Student: The target is a DUF306 domain-containing protein.

Target sequence: MKKLITLWLCIACISVWGQSDESDQLDYGFNGIWNSGNVSLDSLHTCLEVKNGTLASFKMILMLNNGAKVLQFNEAGKCFSDKALEALKTCSEGTQVMFSEVMQVQDNGGRSKVKGKSYIVVQ

Starting minibinder: MEKKYAIYIKFDDKYYKFIATNLEIEDGFLEANVISVEEVDEDEDFDEDYSLFSNFKYIKEIA

Co-folded model of the target and the binder:
Amino acid sequence: MKKLITLWLCIACISVWGQSDESDQLDYGFNGIWNSGNVSLDSLHTCLEVKNGTLASFKMILMLNNGAKVLQFNEAGKCFSDKALEALKTCSEGTQVMFSEVMQVQDNGGRSKVKGKSYIVVQ
Amino acid sequence: MEKKYAIYIKFDDKYYKFIATNLEIEDGFLEANVISVEEVDEDEDFDEDYSLFSNFKYIKEIA
């Protein structure tokens, strides 16, 4: 204790609070479901639902035919292209739908990545 | 002999290696028949370029 001319160790206890809150404020939903998990496509929405920001782009990955076929779509904005909607309409129960590289528009005009989500089609 | 490809996909900070055939790539779209998928370590040389090719970090013919 008496050698503690320097108490630098306490500086390393600075908590990193508030940082993740701003980067994760944008949220999105797929067909009305806001958390990864099961989704029904009975009434397919043509766009992702978005709150707390503006979605710039996203990637959708479909694992069709019980995983035997993969499709990937790079979409602008929050809405699905006609090609993506056509593919979604053919999804069977058990199809995995993944959203990745989901980019939000920042206030400074830049883009930042939002956490991806994964869904399993049920019905 | 059909050609086989290794396709590396990044999802939610994880990396996946797909072994696939019948690879077709168009602007903004990729389609392939999957033989296998396995999670791989991030120590692969993955580039985070946002182009279609770069979003599949690495595609190489393996057979």

Tutor: All the structures and binding changes here are computed predictions, not measurements.

Student: Imagine a first trial that changes the binder by F11->Q, E26->A, L30->I and E31->L. How does its affinity compare?

Tutor: Its predicted affinity is far lower, so the starting design remains our template, the best so far. In the template, F11 rests against target M98, F99, S100, K117 and S118, while E26 and E31 form salt bridges with target K83 and K69. L30 pairs its backbone with target Q72. The variant has no reliable placement. Losing both aromatic packing and charge pairing may explain that, but no single substitution can be blamed.

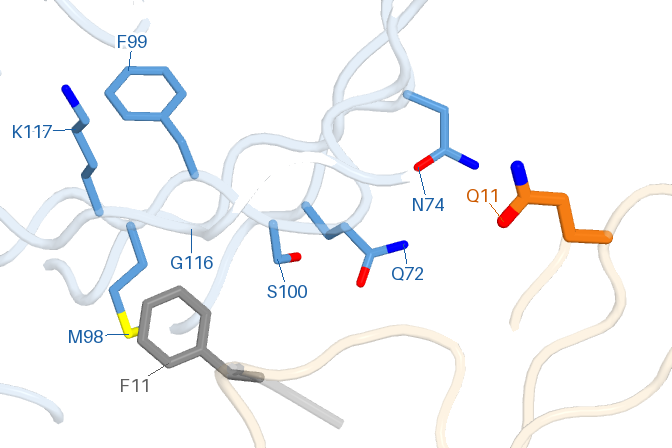
F11->Q near target M98, S100 and K117, with the old side chain gray, the new one orange and target residues blue. Each close-up shows one of several predicted models, with close polar atoms joined by dashes; only those that persist from model to model count as bonds in the text.

Student: How's binding affected by I9->L?

Tutor: Positively, in the prediction, and this becomes the template. On the binder's first strand, I9 only grazes target I61, whereas leucine packs against it. Moving the branch farther from the backbone probably helps the side chain reach this hydrophobic partner.

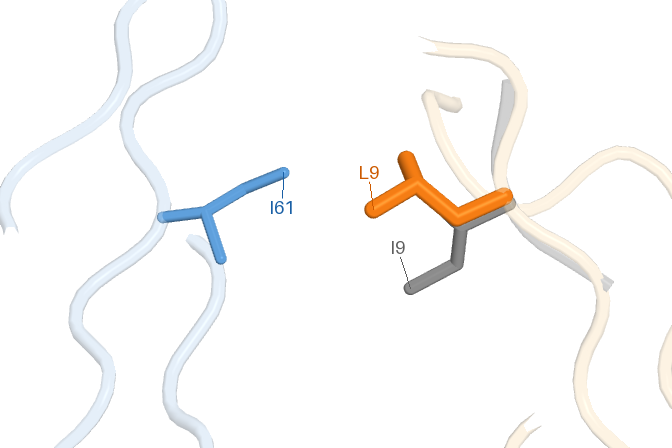
I9->L beside target I61.

Student: Would F29->R, A32->N and S54->P help or hurt the interaction?

Tutor: They are predicted to hurt badly. On the template's fourth strand, F29 lies against target L71, F73 and K83, and A32 pairs backbones with target V70. Binder loop residue S54 makes only glancing contact. The variant cannot be placed with confidence. Arginine plausibly suits neither the hydrophobic patch nor the nearby lysine, though the other substitutions may contribute.

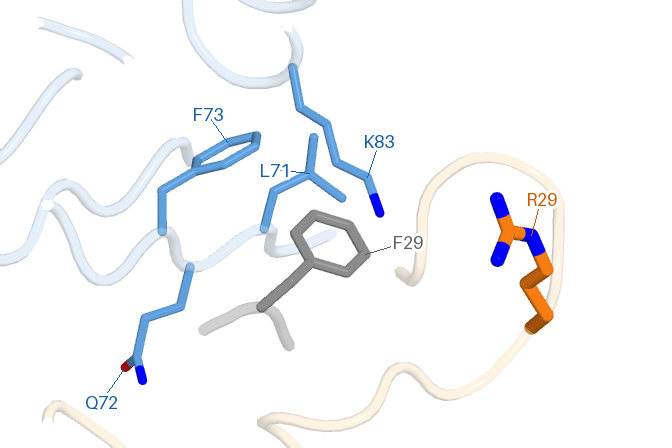
F29->R near target L71, F73 and K83.

Student: What's the binding outcome of F11->L, L30->K and S36->D?

Tutor: A large predicted reduction, with no dependable bound structure. The binder loses the ring that covers target M98 and gains a charge at position 30, whose backbone bonds to target Q72. Either could be costly. Binder S36 has no regular contact to lose.

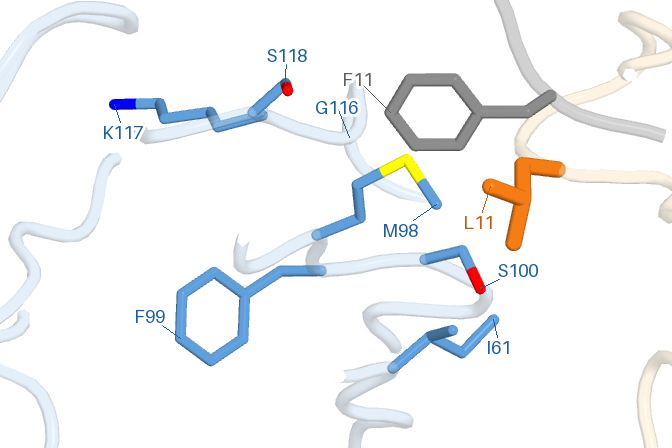
F11->L near target I61, M98 and S100.

Student: Would G28->N hurt the binder's grip?

Tutor: Yes, it is expected to weaken binding greatly. Binder G28 sits in the loop before the fourth strand and makes a backbone hydrogen bond with target N74. This substitution alone leaves no convincing complex. Glycine allows tight turns and close approaches, and this loop may need that freedom.

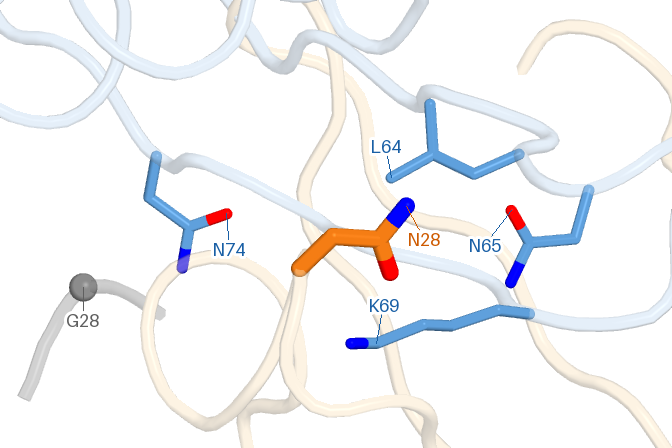
G28->N with target N65, K69 and N74.

Student: Suppose the binder differs from the template only by F11->Y. How does affinity compare?

Tutor: It is predicted to be lower. Tyrosine still packs against target M98 and S100 and adds a hydrogen bond to the backbone of target K117, but loses the packing along target G116, K117 and S118. The new bond apparently doesn't repay that loss.

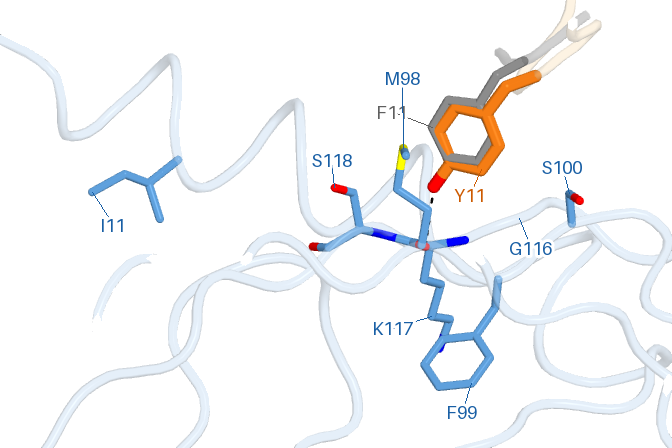
F11->Y near target M98, S100 and K117.

Student: How's binding affected by L9->F, E31->D and F53->H?

Tutor: Very negatively, as modelled, and the binder's position becomes uncertain. In the template, L9 meets target I61, E31 lies along target K69 and L71, and loop residue F53 has a backbone hydrogen bond to target N74. Phenylalanine may crowd position 9, and aspartate may be too short to copy glutamate's packing and salt bridge, but the trial doesn't separate these effects.

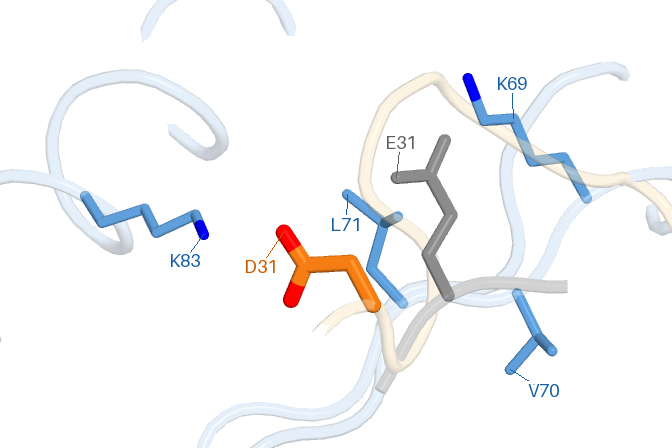
E31->D near target K69 and L71.

Student: Would I7->Q help or hurt?

Tutor: Neither, really, by the prediction, so the template keeps I7. This first-strand isoleucine has no lasting target contact, while glutamine hydrogen-bonds to target Q72. That bond may merely replace those both amides would make with water.

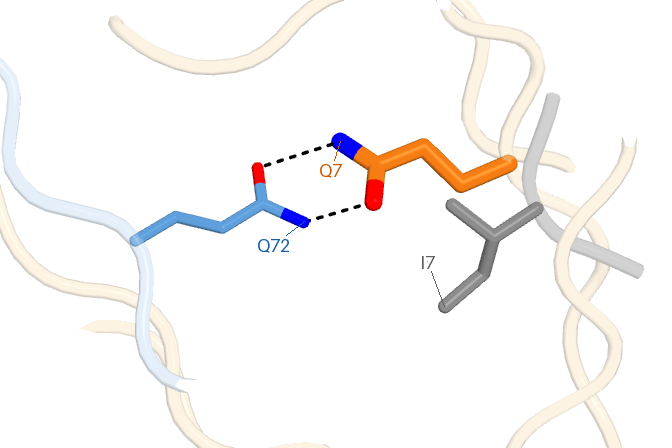
I7->Q beside target Q72.

Student: What's the outcome of F11->L, L30->F and F56->L?

Tutor: A reduction in predicted binding. Binder L11 touches target I61 and M98 but gives up target S100 and G116 through S118. F30 keeps the backbone bond to target Q72 and adds packing there, while binder loop position 56 loses its hold on that residue. Since L11 is compatible with a bound structure here, the earlier collapse with F11->L probably also involves L30->K or S36->D.

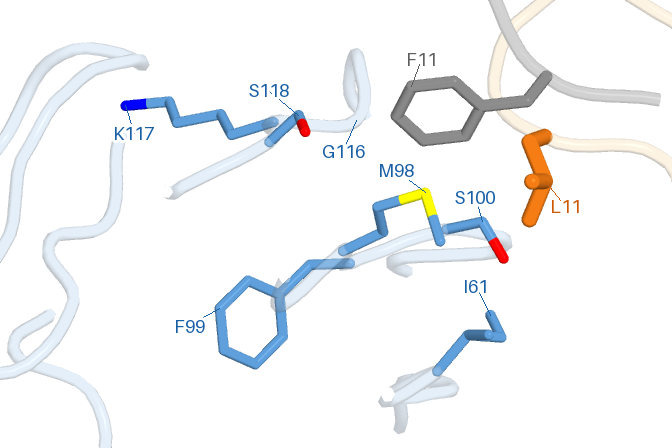
F11->L with target I61, M98 and G116 through S118.

Student: Would L9->R, F18->Q and A32->L hurt the grip?

Tutor: Yes, modelled binding falls sharply, with no trustworthy pose. Binder L9 and second-strand F18 normally meet target I61 and M63, hydrophobic partners that likely suit charged or polar replacements poorly. Leucine might also crowd position 32, where the backbone pairs with target V70.

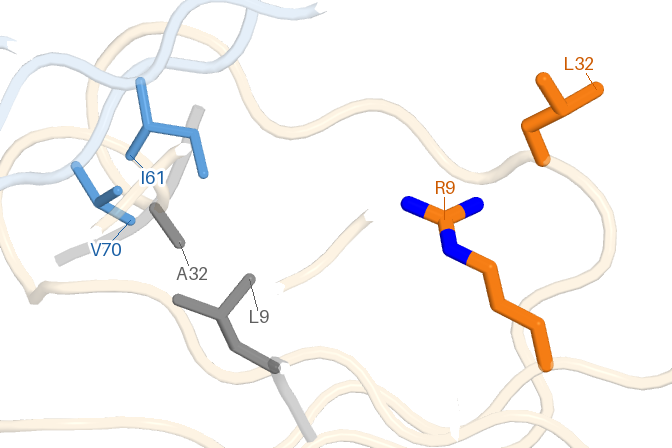
A32->L and L9->R near target V70 and I61.

Student: Imagine the template with Y16->W, F18->L, E26->I and F53->Y. How does affinity compare?

Tutor: The prediction is far lower affinity and no settled placement. The substitutions remove the ring against target M63 and the charge paired with target K83, both plausible costs. Binder Y16 has no persistent contact and F53 has a backbone bond to target N74, so their parts are unclear.

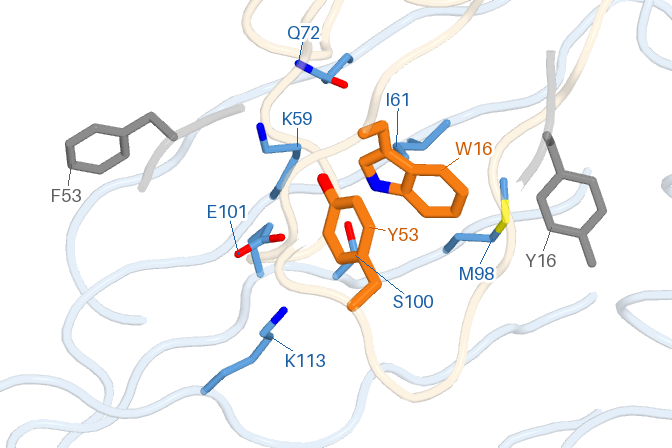
F53->Y and Y16->W with target K59, I61, Q72 and M98.

Student: How's binding affected by A32->L, E38->A and N55->L?

Tutor: Very negatively, according to the prediction, which finds no reliable complex. Binder E38 makes no sustained contact and N55 only brushes target K59 and Q72. Suspicion therefore falls on A32, where extra bulk could disturb backbone pairing with target V70, although that substitution isn't isolated.

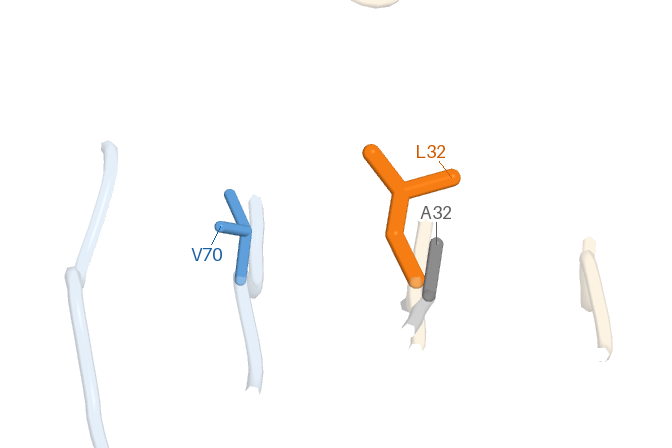
A32->L beside target V70.

Student: Would I7->Q, K10->E, F29->I and N55->G help or hurt?

Tutor: They help predicted binding, and all enter the template. On the first strand, K10 sits near the like-charged target K113. E10 instead forms a salt bridge with it, plus hydrogen bonds to target S100 and G116. Binder Q7 bonds to target Q72, and G55 makes a backbone bond to target N74. I29 keeps target F73 and K83 but releases L71.

The pose also shifts. Binder D12 gains target S36, G116 and K117, while binder F11, E26 and G28 lose their respective contacts with target S100, K83 and N74. Charge reversal is an attractive explanation, but the credit belongs to the group.

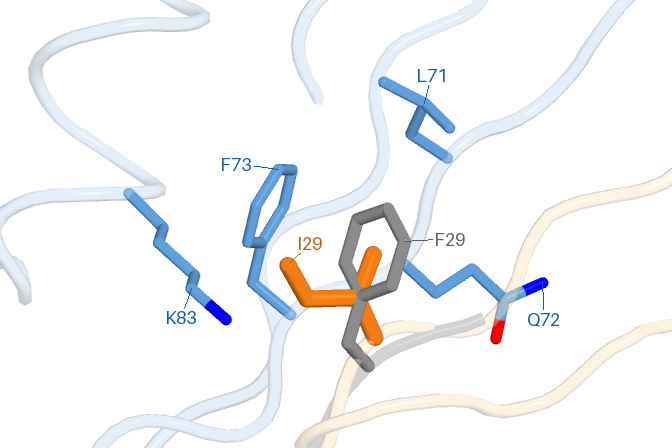
F29->I near target L71, F73 and K83.

Student: What's the outcome of I29->V, F46->Y, F53->Y and K57->S?

Tutor: No meaningful predicted shift, so the template stands. Valine still meets target F73 and K83, and the substituted loop residues have little or no target contact. Binder E10 loses its salt bridge and packing with target K113, suggesting that this pairing isn't essential.

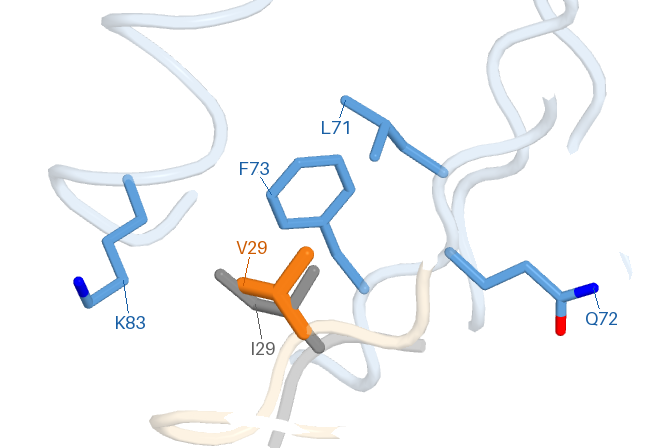
I29->V near target F73 and K83.

Student: Would Y16->F hurt the grip?

Tutor: No, binding is expected to hold steady, and the template keeps Y16. Neither ring at this second-strand position consistently reaches the target, so the hydroxyl seems to matter little.

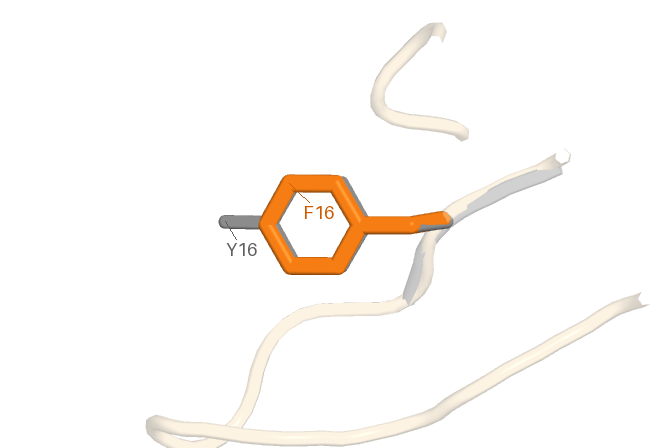
Y16->F, with no target residue close enough to draw.

Student: Picture a version with F18->L, D27->E, F56->D and Y58->F. How does its affinity compare?

Tutor: It is computed to be lower. Binder L18 only skims target M63 and V70, D56 loses the ring's packing against target Q72 and N74, and F58 loses a faint touch on target E101. Binder E10 also lets go of target K113, and D12 of target K117. E27 gains a salt bridge with target K83, apparently too little to compensate.

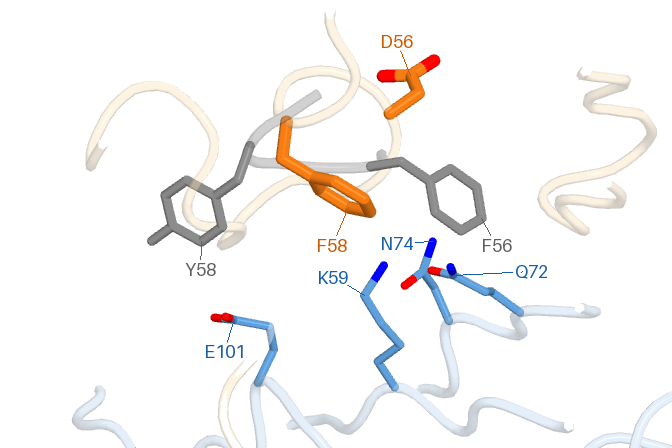
F56->D and Y58->F near target K59, Q72, N74 and E101.

Student: How's binding affected by A20->L, D45->E and A63->N?

Tutor: Positively, as predicted, and all join the template. On the second strand, L20 lightly touches target V70, where alanine has no regular contact. Neither loop position engages the target before or after. Binder E10 loses packing against target K113, and D12 a hydrogen bond to target S118. The contacts don't explain this gain.

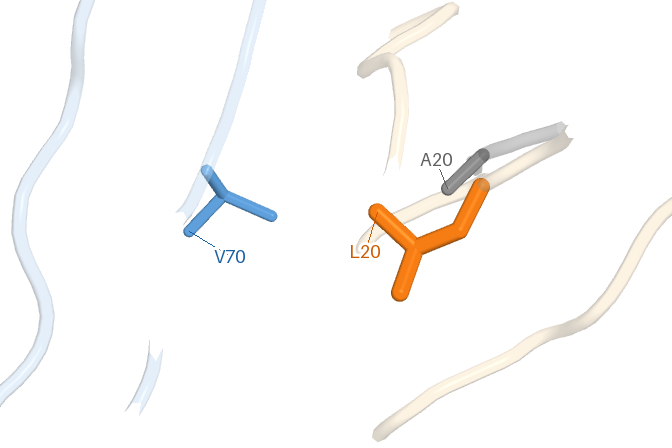
A20->L beside target V70.

Student: Would E2->K, D13->G and E24->K help or hurt?

Tutor: Neither, really, in the model, so the template is unchanged. Binder positions 2 and 24 stay out of regular contact. Glycine gives up most of loop residue D13's contact with target K115, and binder F56 stops packing against target K59. These contacts seem dispensable.

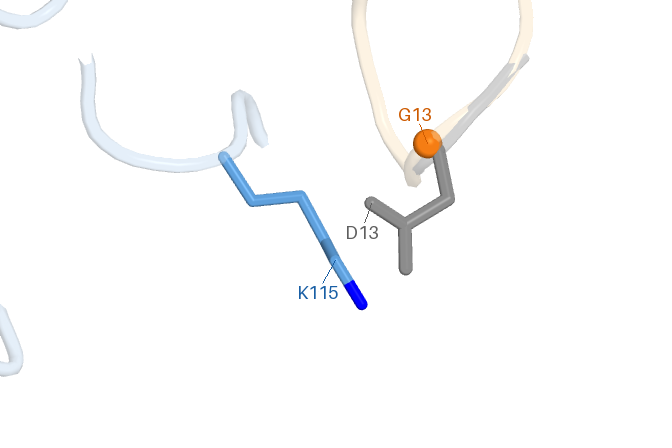
D13->G beside target K115.

Student: Which design is best overall?

Tutor: The template carrying I7->Q, I9->L, K10->E, A20->L, F29->I, D45->E, N55->G and A63->N. It is predicted to bind far better than the start, with a confidently modelled interface.

Final sequence: MEKKYAQYLEFDDKYYKFILTNLEIEDGILEANVISVEEVDEDEEFDEDYSLFSGFKYIKEIN

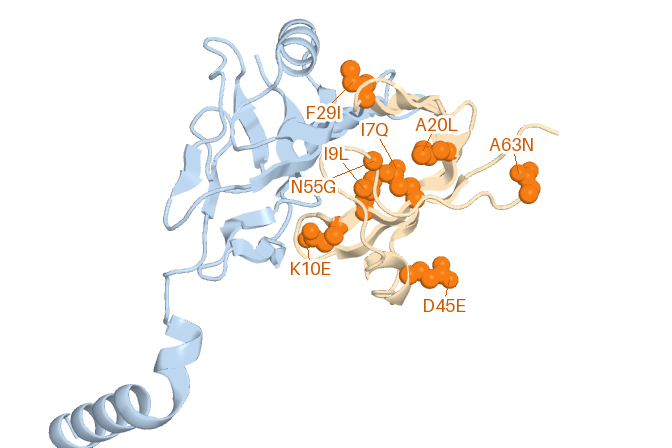
The final complex, with the target pale blue, the binder pale orange and side chains that differ from the start as orange spheres.

Student: What does this target want from a binder?

Tutor: The predictions favor backbone pairing of binder G28, L30, A32 and V34 with target N74, Q72, V70 and A68, all present in the final design. Around that, they favor hydrophobic side chains: leucine at 9 against target I61, phenylalanine at 11 against target M98, and probably rings at 18 and 56 against target M63 and Q72. Position 29 accommodates phenylalanine, isoleucine or valine beside target F73.

Among polar contacts, the favored design pairs E31 with target K69 and hydrogen-bonds E10 and D12 to target G116, though their separate contributions are uncertain.

The predictions argue directly against asparagine at 28 and tyrosine at 11. Less certainly, because those substitutions come in groups, they discourage bulk at 32 and charged or polar residues at the hydrophobic positions. An added hydrogen bond or salt bridge is no assured substitute for lost packing.